# Mutating a minibinder against a Pseudomonas aeruginosa phosphoadenosine phosphosulfate reductase family protein

Target sequence: MAGKHYQDADVHAATLSRLRLVFRNFERVCVAFSGGKDSSVTLQLALDVARELGRSPVDVLFIDLEGQYQATIDHVSEMLGRPDVRPWWVCLPLNLRNASSLEEPYWCCWEPGAEADWVRPLPKHPGVISDPGFFPFYRYRMEFEEFVAGFNAWLSREEPTAFLVRSE

Starting binder: RRRRLRRDEVRIVEDNEDRGYMLVSFELDGVRLDSVLLRAGDPNASPDFDLLRQLDDDLIVMPPFRFDDDGDIVIDLRDQ

All structures and effects on binding here are computed predictions, not measurements.

## Step 1: L28E, A45S and D58T

The binder's Leu28 rests on target Leu21 and Asn25, and its Ala45 grazes the target around Glu146. Its Asp58 makes a salt bridge to target Arg166 and a backbone hydrogen bond to Ser167. Where these mutations are made, predicted affinity slips, and the starting design stays.

Glu28 still reaches both target residues and adds a salt bridge to Arg24, Ser45 remains marginal, and Thr58 loses both of the aspartate's bonds. Those lost bonds, or a charge beside the target's Leu21, could be responsible.

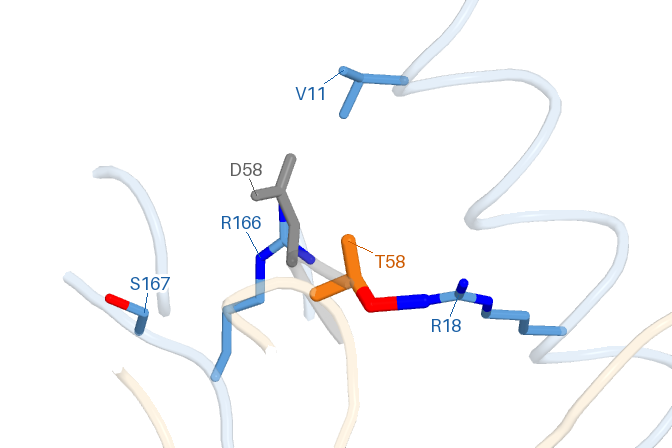
D58T near target Arg18, Arg166 and Ser167, with the old side chain gray, the new one orange and target residues blue. Throughout, dashed lines are the polar contacts of just the one model drawn; the text follows the consensus of the predictions, so the two can differ.

## Step 2: D48Y and R78E

Binder Asp48 has no lasting target contact. Arg78, in another binder loop, hydrogen-bonds to the target backbone at Phe23 and Asn25, lies against Phe26 and pairs with Glu27. With both mutations, the binder is predicted to bind far less tightly, and neither is kept.

The variant cannot be placed reliably, so there are no new contacts to read. Repulsion between Glu78 and target Glu27 is plausible, though the tyrosine may contribute.

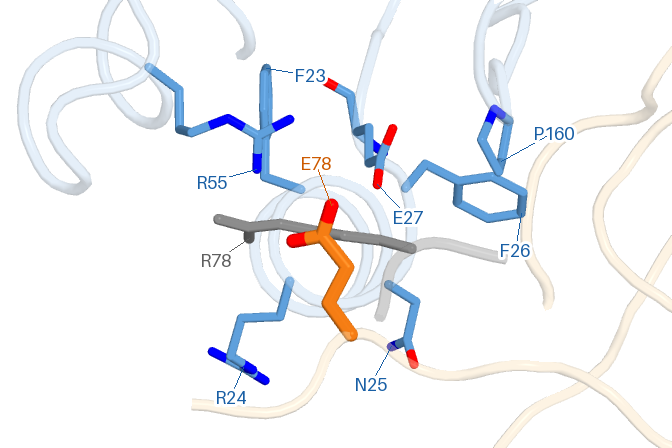
R78E with target Phe23, Asn25, Phe26 and Glu27.

## Step 3: L52F and L59A

The binder's helical Leu52 skims target Val165 and Ser167, while Leu59, on its fifth strand, sits against target Leu19 and Leu164. Checked in silico, the pair looks like a downgrade and is dropped.

Phe52 now leans on target Val165, but Ala59 hardly reaches the target, and binder residues 58, 61 and 62 each lose some packing. Shortening Leu59 probably loosens the strand.

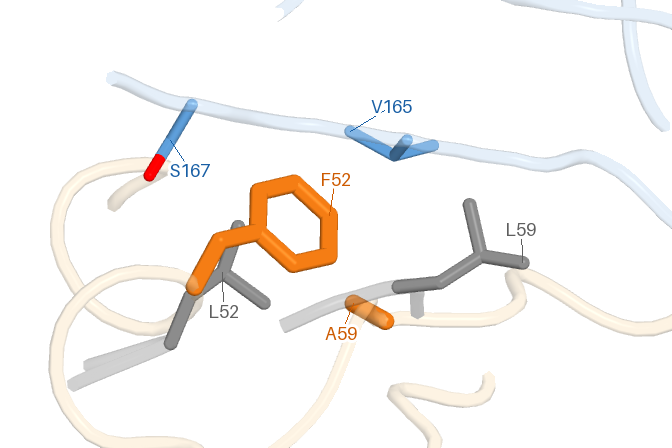
L59A and L52F near target Val165 and Ser167, with the old binder laid onto the new pose.

## Step 4: D48K

This mutation reverses the charge of binder Asp48, a loop residue with no settled partner on the target. Where it is made, modelled affinity climbs, giving a new best design so far.

Lys48 ends up near target Arg97, a like charge, which does not explain the gain. Elsewhere, binder Arg2, Arg3 and Asp29 pick up target Pro160, Asn25 and Arg24 respectively, while binder Asp58 loses its salt bridge. The benefit may be indirect.

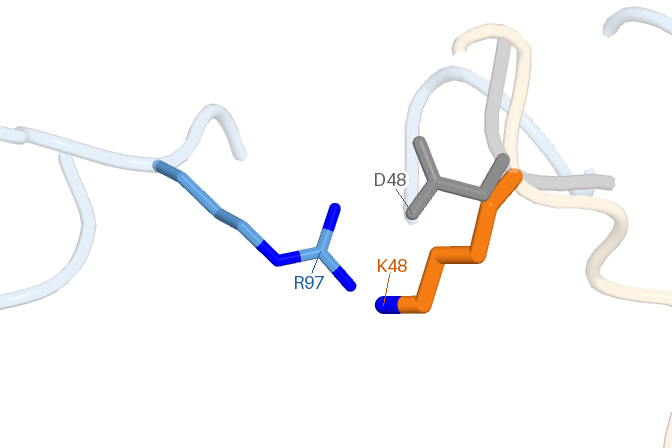
D48K beside target Arg97.

## Step 5: I75D

Ile75, on the binder's sixth strand, lies against target Phe26. With I75D, predicted binding is far weaker than for the best design so far, so isoleucine stays.

No trustworthy arrangement of the complex emerges. A carboxylate is costly to strip of water and a poor partner for an aromatic face, so it may disrupt this patch or the binder's own sheet.

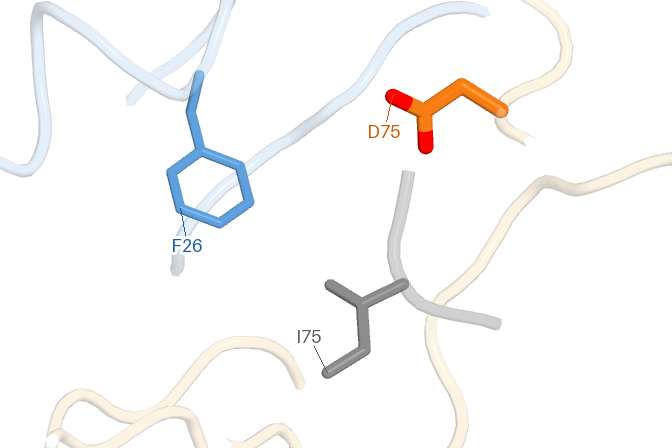
I75D beside target Phe26, with the variant laid onto the earlier design's pose.

## Step 6: V61F

Val61, on the binder's fifth strand, fits among target Arg18, Val22 and Leu164. In silico, phenylalanine here looks like a downgrade and is set aside.

Despite its size, Phe61 only brushes target Phe163 and Leu164, and the contacts gained in step 4 by binder Arg2, Arg3 and Asp29 vanish. The ring is probably too large for the space valine fills.

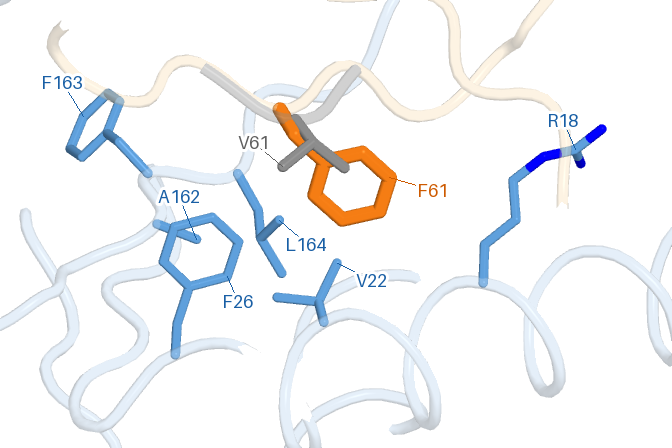
V61F among target Arg18, Val22, Phe163 and Leu164.

## Step 7: A40R and L59R

Binder Ala40 just reaches target Ala153, while binder Leu59 now rests on target Arg18 and Leu19. Where both become arginine, computed affinity falls sharply, and the pair is discarded.

Arg40 finds no stable partner, and Arg59 merely grazes target Val165. The salt bridge from binder Asp57 to target Arg18 also goes. The likelier culprit is Arg59, which brings positive charge into a hydrophobic site next to a target arginine.

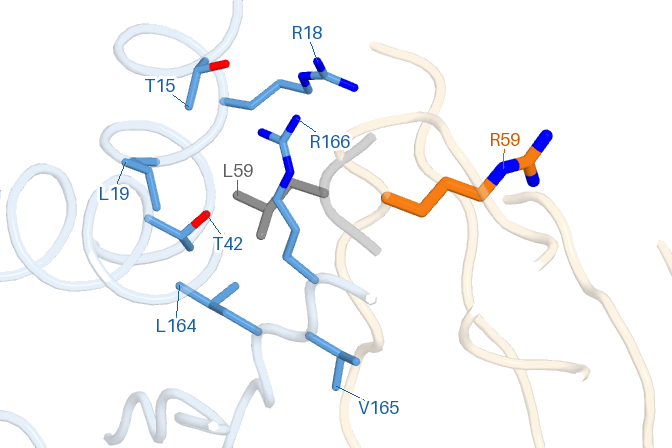
L59R with target Arg18, Leu19, Leu164 and Val165.

## Step 8: R78K

Binder Arg78 lies along target Asn25, Phe26 and Glu27 and hydrogen-bonds to the backbone of Phe23. With R78K, the binder is expected to bind about as tightly, and arginine is retained.

Lys78 loses the bond to target Phe23 but keeps the packing and the backbone bond to Asn25. A long, positive side chain seems sufficient in this design.

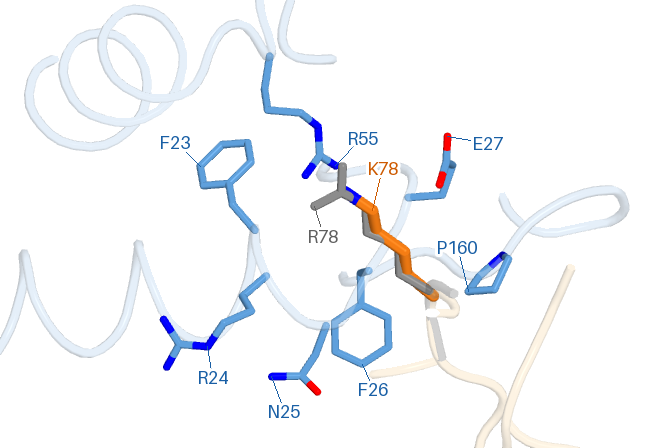
R78K alongside target Phe23, Asn25, Phe26 and Glu27.

## Step 9: G41D and P63I

The binder's Gly41 is a loop residue without steady target contact, and its Pro63, on the fifth strand, touches target Phe26. Checked computationally, the pair looks like an upgrade, and both are carried forward.

Asp41 remains unengaged, and Ile63 keeps the contact with target Phe26. Binder Ile60 gains packing against target Val165, and binder Asp58 recovers its salt bridge. Isoleucine suits a strand better than proline and may steady this edge, though its effect cannot be separated from that of Asp41.

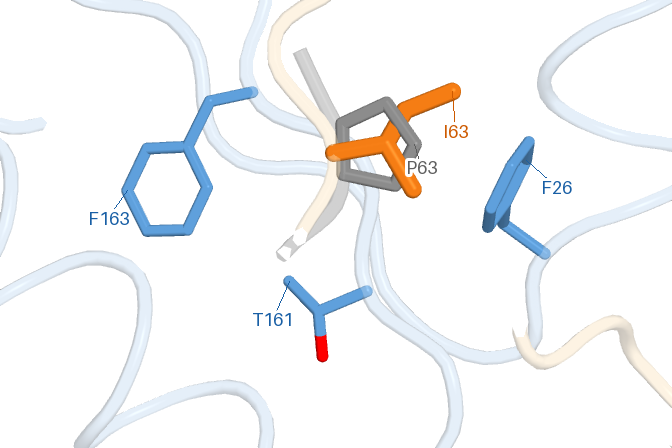
P63I with target Phe26, Thr161 and Phe163.

## Step 10: F49M and M62A

The binder's helical Phe49 covers target Phe144, Glu145 and Val148. Its Met62 touches target Val165 and pairs backbones with Phe163. Where both are mutated, predicted affinity is essentially preserved, and the best design so far stands.

Met49 makes no persistent contact, and Ala62 keeps only the backbone bond. Both original side chains apparently contribute less than their packing suggests.

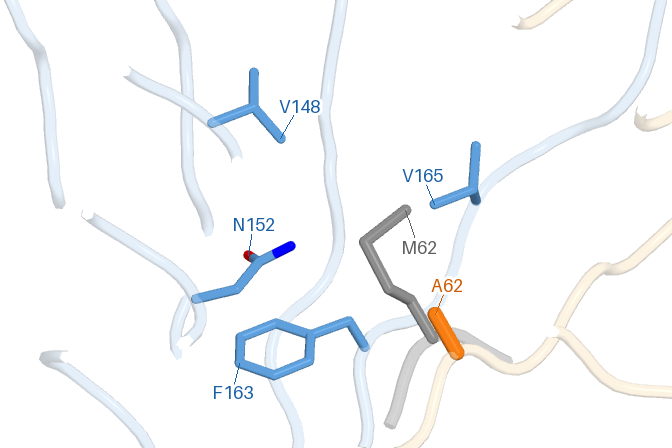
M62A near target Val148, Asn152, Phe163 and Val165.

## Step 11: N44D and Q80H

Binder Asn44 skims target Arg139 and Glu146, and the binder's terminal Gln80 hydrogen-bonds to the backbone of target Arg24. With these mutations, modelled binding is about as tight, and neither is adopted.

Asp44 sits near the like-charged target Glu146, and His80 gives up the hydrogen bond. Both are probably exposed enough for water to soften such changes.

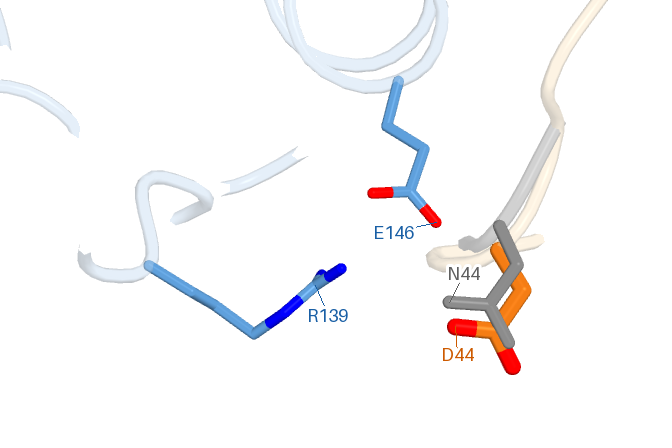
N44D near target Arg139 and Glu146.

## Step 12: R1V and A45R

The binder's Arg1 has no regular target partner, and its Ala45 lightly touches target Glu145, Glu146 and Ala149. Checked in silico, this looks like a wash and is not kept.

Val1 grazes target Pro160, and Arg45 grazes target Ala149 without pairing with either glutamate. Both positions seem too peripheral here to matter much.

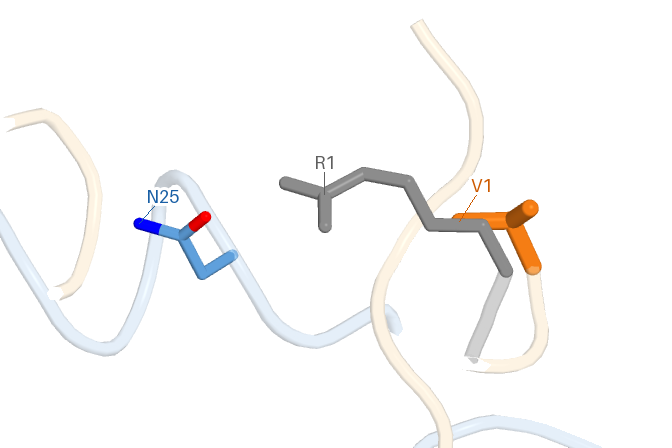
R1V with target Asn25.

## Step 13: L28Q

Leu28, on the binder's third strand, lies against target Leu21 and Asn25. Where it becomes glutamine, computed affinity slips, so leucine stays.

Gln28 still touches target Leu21 and hydrogen-bonds to Asn25, but binder Asp29 loses its packing against that leucine. As may have happened with glutamate in step 1, a polar bond seems not to repay the loss of hydrophobic surface.

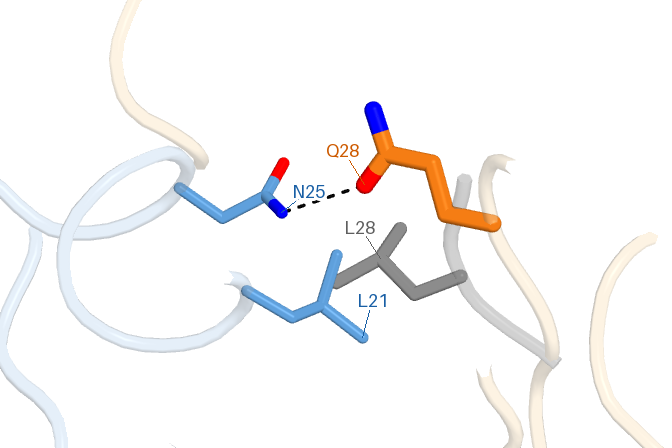
L28Q against target Leu21 and Asn25.

## Step 14: N44D and R53D

Binder Asn44 is at the fringe of target Arg139 and Glu146, and the binder's helical Arg53 just reaches target Ser167 and Glu168. With aspartate at both, the binder is predicted to hold on about as tightly, and the design is left unchanged.

Asp44 again approaches target Glu146, while Asp53 brushes target Ser167. Added negative charge appears tolerable at these edges.

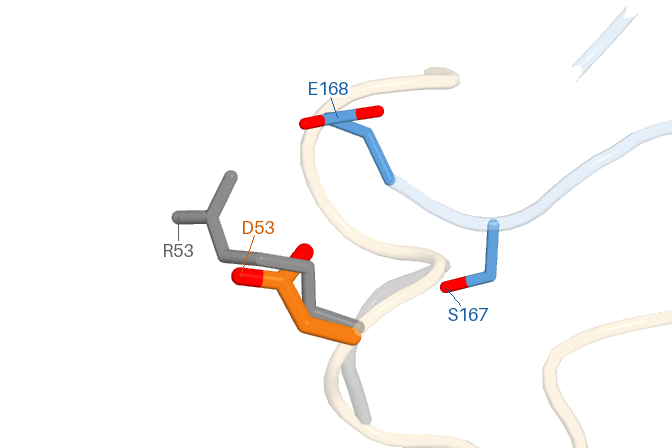
R53D near target Ser167 and Glu168.

## Step 15: R53S

Binder Arg53, in glancing contact with target Ser167 and Glu168, now changes alone. In silico, serine looks like a wash and is not taken up.

Ser53 still skims target Ser167. Positive, negative and neutral residues have fared similarly here, suggesting that the interface asks little of this position.

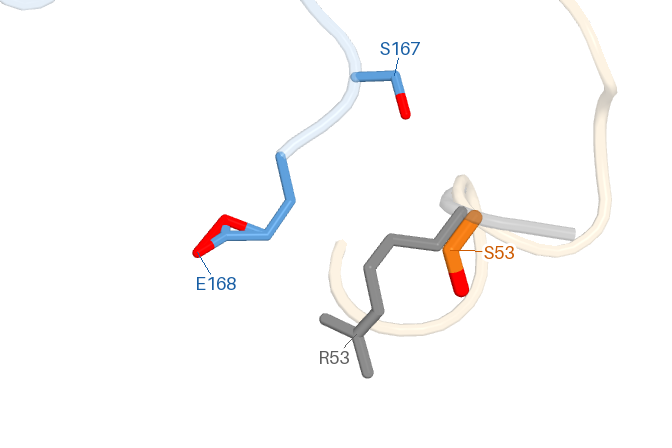
R53S beside target Ser167 and Glu168.

## Step 16: R2E, P64L and D76P

Binder Arg2 now has no steady target contact. On the binder's fifth strand, Pro64 touches target Asn152 and Ser156, and on its sixth, Asp76 touches target Pro160. Where all three are mutated, predicted affinity climbs, making this the best design so far.

Glu2 stays unengaged, Leu64 rests on target Ala153 and Ser156, and Pro76 meets target Pro160. Binder Ile75 regains target Phe26, and binder Arg78 its salt bridge to target Glu27. Better nonpolar packing at 64 and 76 is a reasonable explanation, but no single mutation can be credited.

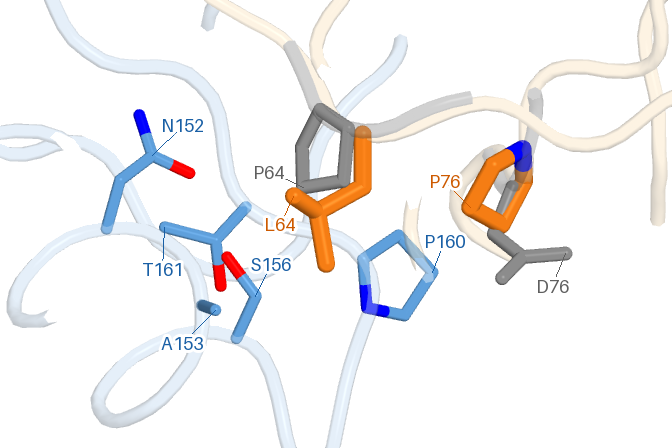
P64L and D76P with target Asn152, Ala153, Ser156 and Pro160.

## Step 17: L59K

Binder Leu59 sits against target Leu19 and Leu164. With L59K, the binder is expected to bind less tightly, and leucine is kept.

Lys59 leaves both target leucines and only grazes Arg18 and Arg166. This isolates position 59 and, together with the alanine and arginine variants, suggests that the site needs a sizeable, uncharged hydrophobic group.

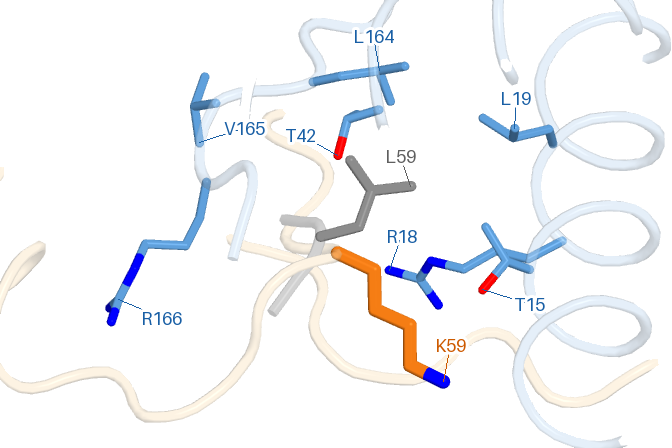
L59K among target Arg18, Leu19, Leu164 and Arg166.

## Step 18: L33F, A45P and R78K

Leu33, on the binder's fourth strand, rests on target Arg18 and Leu21. Binder Ala45 skims the target near Ala149, and binder Arg78 bonds to target Phe23, Asn25 and Glu27. Checked in silico, the trio looks like a major downgrade and is rejected.

Phe33 shifts onto target Leu21 and Val22, and binder Arg32 loses its backbone bond to target Arg18. Pro45 takes over target Ala149 from binder Leu38, and Lys78 loses the bonds to target Phe23 and Glu27. Since R78K alone was neutral, the bulky ring or the rigid proline seems more suspect, although that earlier design had no Arg78 salt bridge to lose.

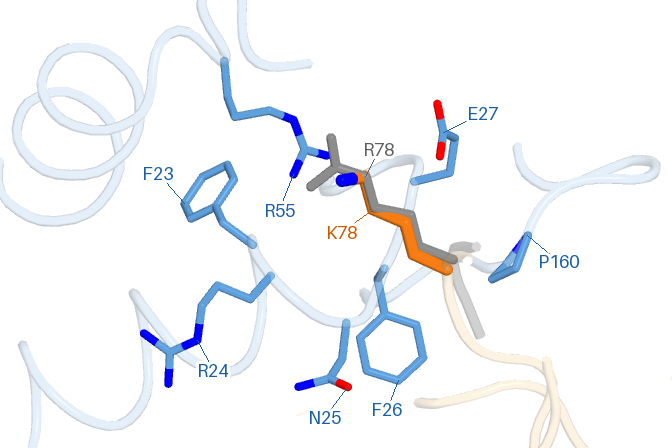
R78K with target Phe23, Asn25, Phe26 and Glu27.

## The resulting design

The best design overall comes from step 16. It carries R2E, G41D, D48K, P63I, P64L and D76P, and is predicted to bind far better than the starting binder, with a confidently modelled interface.

Final binder: RERRLRRDEVRIVEDNEDRGYMLVSFELDGVRLDSVLLRADDPNASPKFDLLRQLDDDLIVMILFRFDDDGDIVIPLRDQ

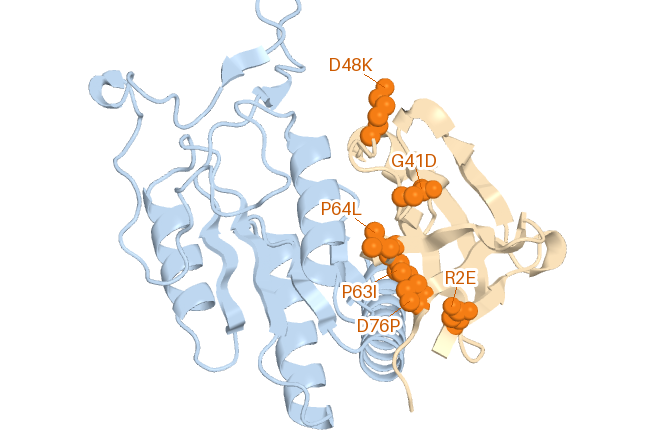
The whole final complex, with the target pale blue, the binder pale orange and side chains that differ from the start as orange spheres.

## What this target wants from a binder

The predictions favor a binder strand that pairs with the target's own, through backbone bonds from binder positions 60 and 62 to target Val165 and Phe163. Beside it they favor moderately sized aliphatic side chains: binder Leu59 against target Leu19 and Leu164, binder Val61 against target Val22, and binder Leu28 against target Leu21.

Target Phe26 is best surrounded by hydrophobic residues, here the binder's Ile63, Ile75 and Leu77, with a long positive side chain at 78 near target Glu27. The favored design also keeps binder Asp57 and Asp58 paired with target Arg18 and Arg166. The binder's Ile63, Leu64 and Pro76 are supported only as parts of combined changes, whereas its Lys48 helps alone, for no evident structural reason.

The predictions argue against shrinking or charging binder position 59, an aromatic ring at 61, polar residues at 28, and an acid at 75 or, less certainly, at 78. Binder positions 1, 44, 49, 53 and 80, and the side chain at 62, appear to leave room for change.